# Designing a minibinder against a bacterial abasic site processing protein

Target, abasic site processing protein: MCGRFMLTAPPEDVAREFEVEVPPSYRPRTNIRPTEEVLVIRRQSGAPNRTAALLRWGLIPHWAKDPAIAAKLINARAETAAEKPSFRDSFRRRRCLLPATGFYEWQDTGGRRKQPYLIRRHDGRLFALAGLWDRWFDPEGTRVETCTILTTEPNDVVRPIHNRMPVIIAPQHYDLWLDPSASHAEKLQALLAPFAESELLAEAIDEVR

Starting minibinder: MTEREYFVAAARRFLTYKLKRGGEVTLERFERLVRKAIEIMPELREFFDSYEEILEFFRREFGL

Folding the sequences together gives this model.
């Protein structure tokens, strides 16, 4: 499970990387948890440009009767997301990017406490996690927009730590991944392979701050 | 379910809920609620040619 990340980039770096205006309410954070609002980059149907928005982490499928399902849907496995009822419509039509400067994984050492690691780029620059988003309406018409992070097999940096890692999308693929009209299932799936281990460093830490 | 069907169903639920909780159902009140539904669900404009078409669609469904 990939359940914690950081985004410490200043707004101007996010805006430059993704070619978007960043919401005024955006704040850099070292410890982003499920249920919190997170920054996403998306391109909505019929729109020519990307936008940034704050969405709640933990997907509520549009068909859900009970929004509590969101607690179970903070990740989607890249290998099956295109087919799973909770994710397949979002995979087809509502892909997004989650800017990050690092993510955390906990290594099971057999002891009482798991060992946390911070994984980030060796140059400290921001990168993009692949996500899916959905919108859900309650009976009163309240619109709730939520997201999930795609996971994949670990690369050689993450493998000693955890058996999953978040999918990271390289900048040259942002447009294809964000295109709401893209129907290239094989091309989309090819983007979800584990990120190159040569680009990442893992550091054992005492605790997530 | 198509995206059109989804948003129409969401708008129908909103209108049904509001009409049950209000007083007299007048055409003027119904039109205000349809405008509110479009504010909440702007995607409705993608599936109809105009506001008038949306209004007529829901008037017919609600017998108004």
């Amino acid at each position: 499970m990939c359940g914690r990340f950081m985004l410490t980039a200043p707004p101007e770096d996010v805006a430059r990387e993704f070619e978007v205006e960043v919401p005024p309410s955006y704040r850099p954070r070292t410890n982003i948890r499920p249920t919190e609002e997170v920054l996403v980059i998306r391109r909505q149907s019929g729109a020519p440009n990307r936008t940034a928005a704050l969405l709640r982490w933990g997907l509520i499928p549009h068909w859900a009767k009970d929004p509590a399902i969101a607690a179970k849907l903070i990740n989607a496995r890249a290998e099956t997301a295109a087919e799973k009822p909770s994710f397949r419509d979002s995979f087809r039509r509502r892909r997004c990017l989650l800017p990050a400067t690092g993510f955390y994984e906990w290594q099971d050492t057999g002891g009482r406490r798991k060992q946390p690691y911070l994984i980030r780029r060796h140059d400290g620059r921001l990168f993009a996690l692949a996500g899916l988003w959905d919108r859900w309406f309650d009976p009163e018409g309240t619109r709730v927009e939520t997201c999930t992070i795609l996971t994949t097999e670990p690369n050689d940096v993450v493998r000693p730590i955890h058996n999953r890692m978040p999918v990271i999308i390289a900048p040259q693929h942002y447009d294809l991944w964000l295109d709401p009209s893209a129907s290239h299932a094989e091309k989309l799936q090819a983007l979800l392979a584990p990120f190159a281990e040569s680009e990442l460093l893992a550091e054992a830490i005492d605790e997530v701050r | 379910m198509t995206e059109r069907e989804y948003f129409v169903a969401a708008a129908r639920r909103f209108l049904t809920y509001k009409l049950k909780r209000g007083g007299e159902v007048t055409l003027e009140r119904f039109e205000r609620l349809v405008r509110k539904a479009i504010e909440i669900m702007p995607e409705l404009r993608e599936f109809f040619d105009s506001y008038e078409e949306i209004l007529e669609f829901f008037r017919r469904e609600f017998g108004l």

All structures and binding effects here are computed predictions, not measurements.

## Y17F

Binder Y17, in helix 1, rests against target E140 and hydrogen-bonds to it. Does Y17F weaken or strengthen the grip?

It is predicted to weaken it. The mutant has no reliable docked position, perhaps because this design depends on the hydroxyl's bond. The starting design remains the parent, the best so far, on which the next mutant is built.

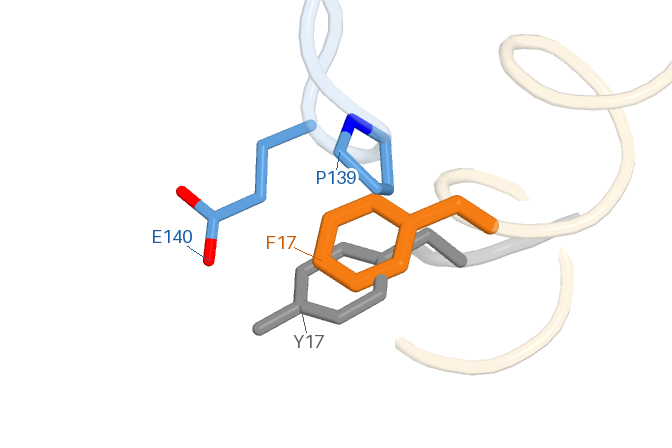
Y17F near target P139 and E140, with the old side chain gray, the new one orange and target residues blue. These views use one predicted model apiece and draw its polar contacts as dashes; the text counts only contacts that most of the models share.

## Y6E

Binder Y6, in helix 1, lies against target H62 and F137. Does Y6E make a weaker binder?

No, a stronger one is predicted, and it becomes the parent. E6 hydrogen-bonds to H62 and forms salt bridges with target R93, R94 and R135. This basic patch probably rewards an acid enough to offset nearby target D89. Binder E3 loses its bridge to R93, while binder M1, F14 and Y17 gain contacts.

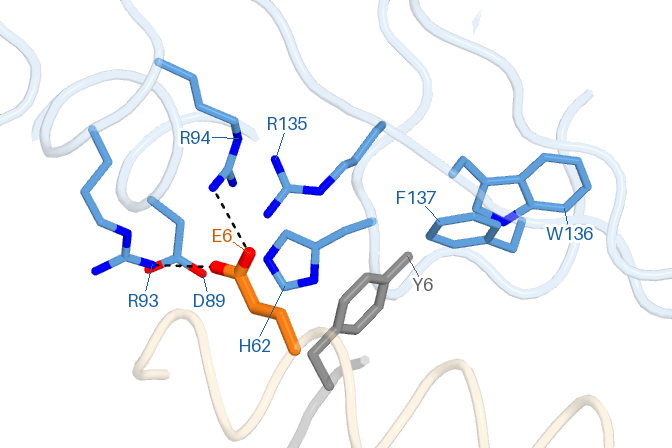
Y6E among target H62, D89, R93, R94 and R135.

## I40E

Binder I40, in helix 2, touches target F137 and G141 and makes a backbone hydrogen bond with R143. Should we worry about I40E?

Yes, binding is predicted to worsen sharply. No dependable pose emerges. An acid may be unwelcome beside the F137 ring and the negative charge of target E140.

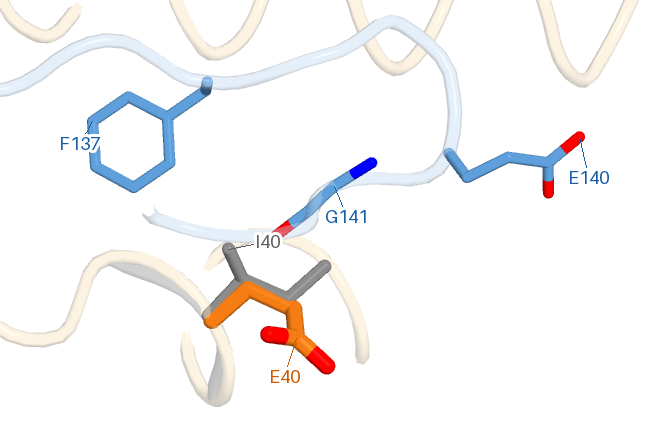
I40E overlaid on the parent's pose, near target F137, E140 and G141.

## K18V

Binder K18, in helix 1, forms a salt bridge with target E140. Does K18V loosen or tighten the hold?

It loosens it greatly in the prediction, leaving the placement uncertain. Valine is probably too short to reach E140, and its branching suits helices poorly.

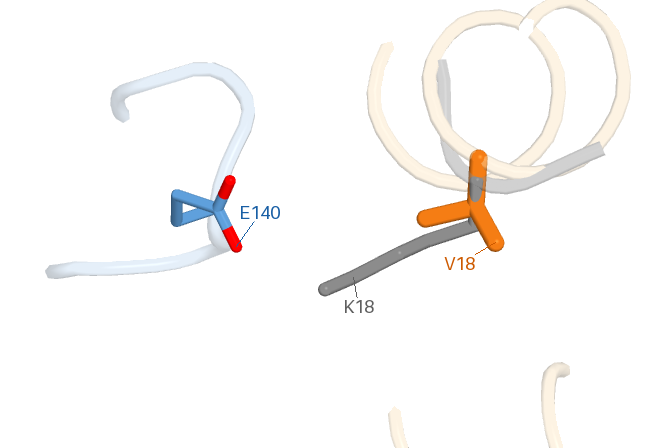
K18V overlaid on the parent's pose, near target E140.

## E6G

Binder E6 engages target H62, R93, R94 and R135. Is E6G a weaker binder?

Yes, weaker binding is expected. G6 only grazes target H62 and W63, the binder shifts, and its F7 leaves target R135 and F137. Losing the salt bridges likely removes an anchor, and glycine may also loosen the helix.

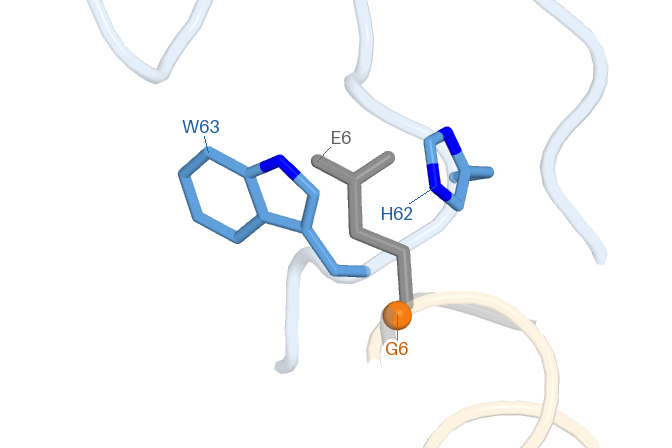
E6G near target H62 and W63, with the parent overlaid on the new pose.

## Y17F alongside E6

In the current parent, binder Y17 touches target P139 and E140, hydrogen-bonding to the latter. Is Y17F a concern here?

No, predicted binding is about the same, and the parent stays. F17 keeps touching both residues without the hydrogen bond. Possibly the anchor at E6 now makes that bond dispensable: a substitution's effect can depend on its background.

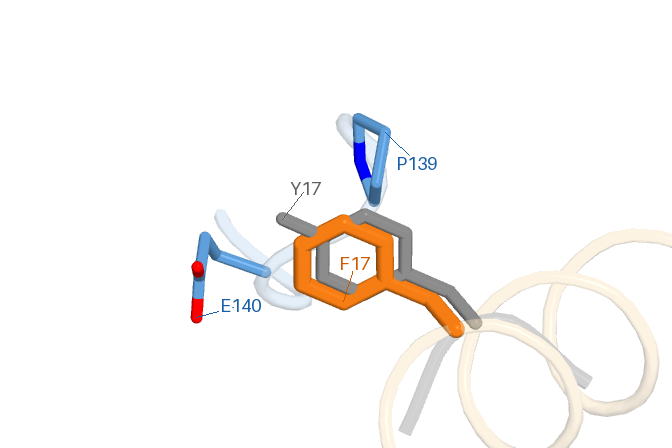
Y17F beside target P139 and E140.

## A10R

Binder A10, in helix 1, sits against target F137. Does A10R weaken or strengthen the grip?

It is predicted to weaken it severely. The mutant finds no convincing pose, suggesting that a long, charged side chain cannot fit where a methyl group meets the ring.

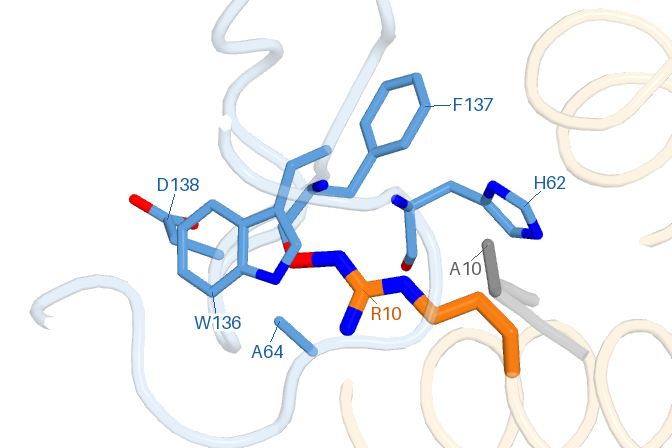
A10R near target H62, W136, F137 and D138.

## I40F

Binder I40 lies against target F137 and G141. Would I40F bind less well?

Yes, far less well, by prediction. Its docking is uncertain. Phenylalanine keeps the nonpolar character, so its broad, rigid shape may be the difficulty.

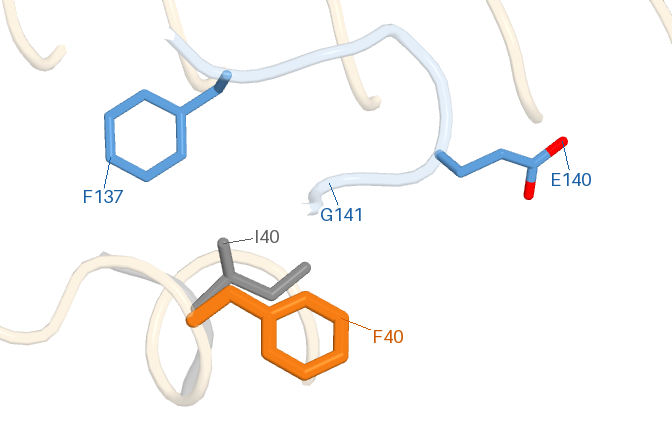
I40F overlaid on the parent's pose, near target F137, E140 and G141.

## M41W

Binder M41, in the loop after helix 2, touches target F137. Might M41W wreck binding?

Yes, a large loss is predicted, with no trustworthy pose. Flexible methionine can probably mold itself to F137 in a way that bulky tryptophan cannot.

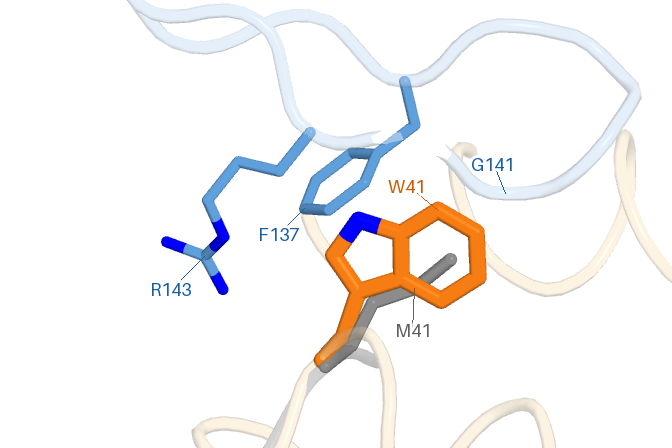
M41W overlaid on the parent's pose, near target F137, G141 and R143.

## E6K

Binder E6 pairs with target R93, R94 and R135. Does E6K help or hurt the hold?

It hurts it badly in the model, and no reliable complex emerges. Lysine presumably turns attraction to the arginines into repulsion, which would explain why it fares worse than glycine.

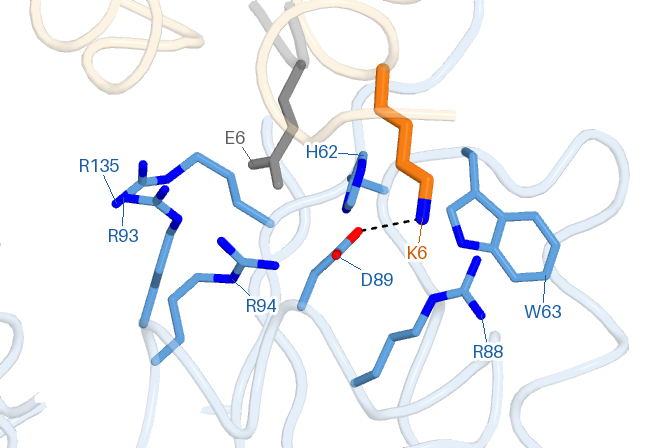
E6K among target H62, D89, R93, R94 and R135.

## E43A

Binder E43, in helix 3, forms a salt bridge with target R143. Does E43A make a weaker binder?

Yes, a much weaker one is predicted. The mutant cannot be placed with confidence. Alanine cannot pair with R143, so that bridge probably helps secure this part of the binder.

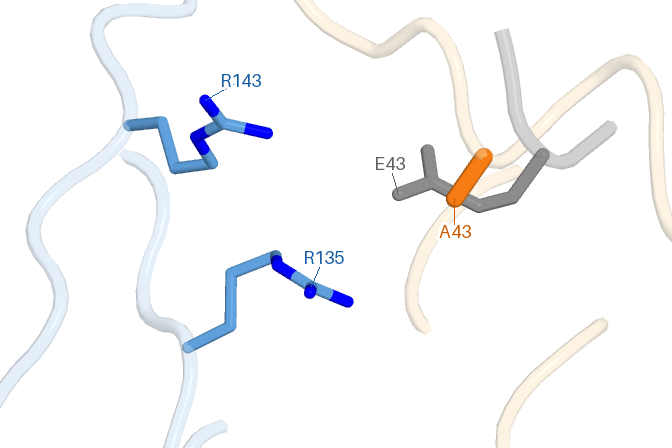
E43A near target R135 and R143.

## Y17H

Binder Y17 touches target P139 and E140 and donates a hydrogen bond to E140. Should Y17H worry us?

No, it should enhance binding greatly, according to the prediction, and this mutant becomes the parent. H17 keeps the P139 contact and the hydrogen bond but no longer presses against E140. A smaller polar ring may suit this acidic loop, though the contacts hardly explain so large a gain.

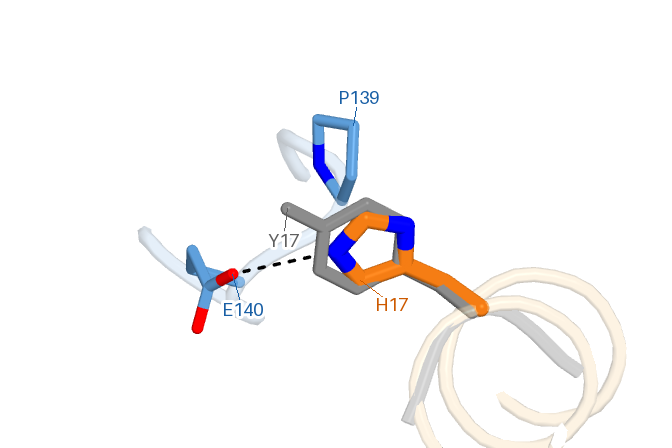
Y17H beside target P139 and E140.

## I40M

Binder I40 still touches target F137 and G141, with a backbone hydrogen bond to R143. Does I40M weaken or strengthen the grip?

It weakens the predicted grip greatly. M40 keeps F137, but the backbone bond moves to target R135 as the binder shifts. Binder M1 loses its bonds to target D89 and R93, and binder E3 its bond to target S45. Nonpolar character alone seems insufficient to preserve the pose.

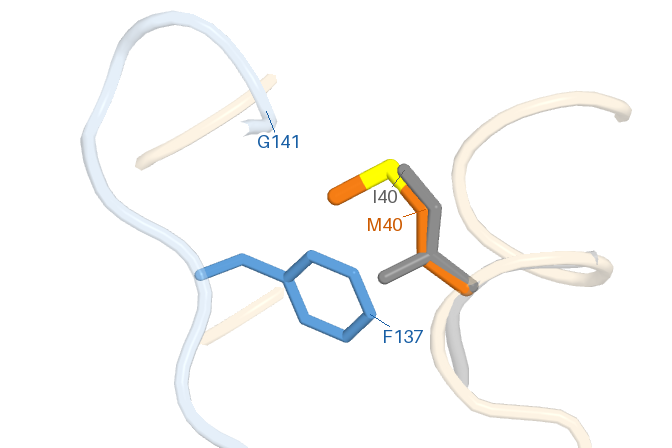
I40M near target F137 and G141, with the parent overlaid on the new pose.

## R13H

Binder R13, in helix 1, hydrogen-bonds to the backbone of target H62. Is R13H a weaker binder?

Yes, it is expected to be far weaker. No pose is well supported, likely because histidine lacks the reach to make that bond.

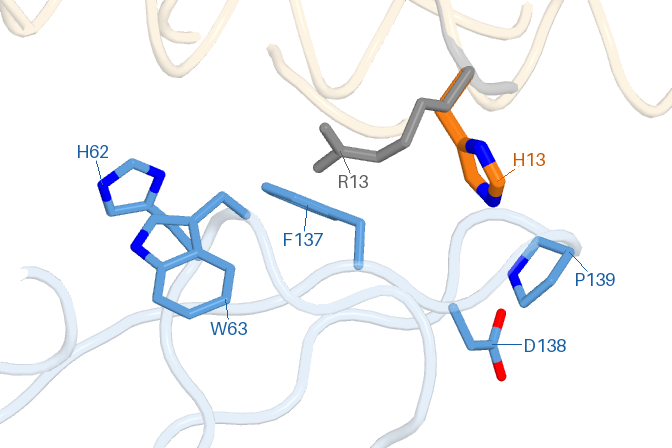
R13H overlaid on the parent's pose, near target H62, W63 and F137.

## F14L

Binder F14, in helix 1, lies against target E140 and G141. Is F14L cause for concern?

Yes, binding is predicted to worsen. L14 only brushes target P139, E140 and G141. A flat ring probably covers this loop better than the smaller leucine.

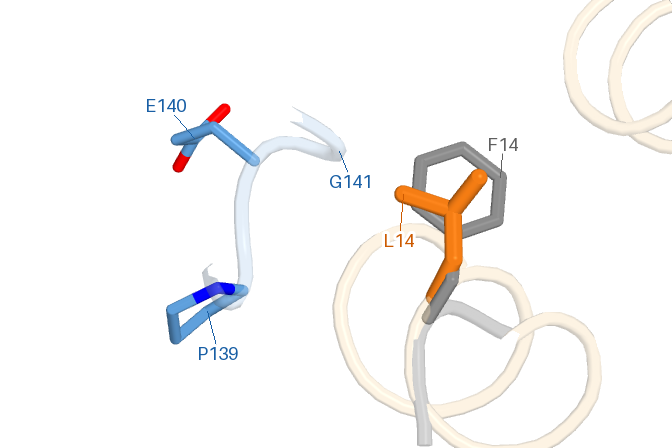
F14L beside target P139, E140 and G141.

## I40R

Binder I40 meets target F137 and G141 and bonds through the backbone with R143. Does I40R loosen or tighten the hold?

It tightens it in the prediction, giving a new parent. R40 gives up F137 but retains G141 and the backbone bond, while binder E3 gains contact with target R93. Positive charge may suit the neighborhood of target E140, consistent with glutamate's poor showing. No new salt bridge appears, however, so the reason remains uncertain.

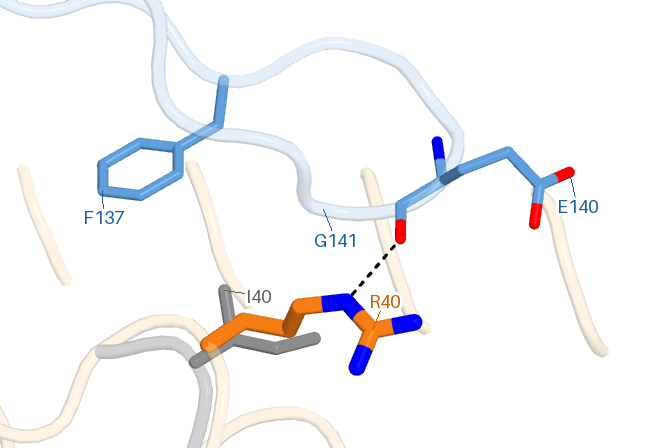
I40R near target F137, E140 and G141.

## F7H

Binder F7, in helix 1, rests against target R135 and F137. Does F7H bind more weakly?

Yes, the model favors the parent. H7 keeps both contacts and adds a hydrogen bond to R135, but binder R40 loses its backbone bond with target R143. The new bond may not repay burying a more polar ring beside F137.

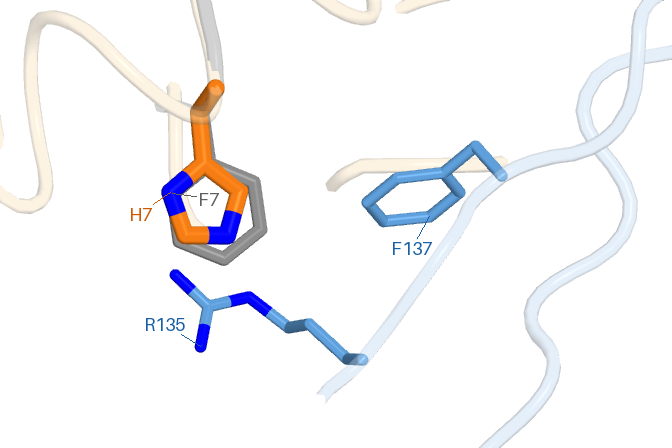
F7H against target R135 and F137.

## K18M

Binder K18 is salt-bridged to target E140. Should we worry about K18M?

No, it seems to leave predicted binding alone, and the parent stays. M18 leans against E140, while binder H17 loses its hydrogen bond to that residue. Compared with valine, tried in an earlier parent, this suggests that length or helix compatibility matters more than charge.

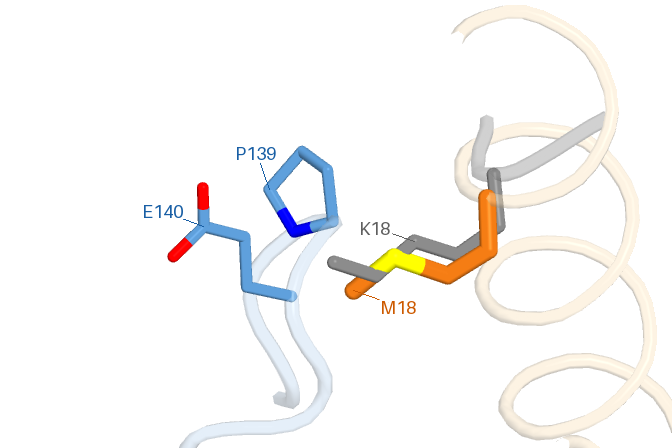
K18M near target P139 and E140.

## What this target wants

The best design carries Y6E, Y17H and I40R, and has a confidently modelled interface with predicted binding far better than at the start.

Final minibinder: MTEREEFVAAARRFLTHKLKRGGEVTLERFERLVRKAIERMPELREFFDSYEEILEFFRREFGL

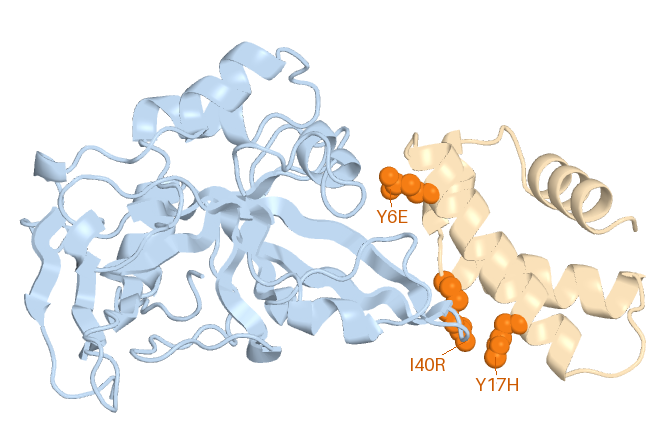
The final complex, with the target pale blue, the binder pale orange and side chains changed from the start as orange spheres.

The predictions favor acids facing the target's arginines: binder E6 at R93 and R94, and binder E43 at R143. Around target F137, they favor snug nonpolar side chains, namely binder F7, A10 and M41. Binder R13 supplies the reach to the backbone of target H62.

Along the target's P139 to G141 loop, the preferred binder residues are phenylalanine at 14, histidine at 17 and a long side chain, lysine or methionine, at 18. At binder position 40, arginine does best and isoleucine next, while glutamate, phenylalanine and methionine all fare much worse.

The predictions argue against removing or reversing the charge at binder position 6, removing it at 43, adding bulk at 10 or 41, making the ring at 7 polar, and using the shorter side chains tried at 13, 14 and 18.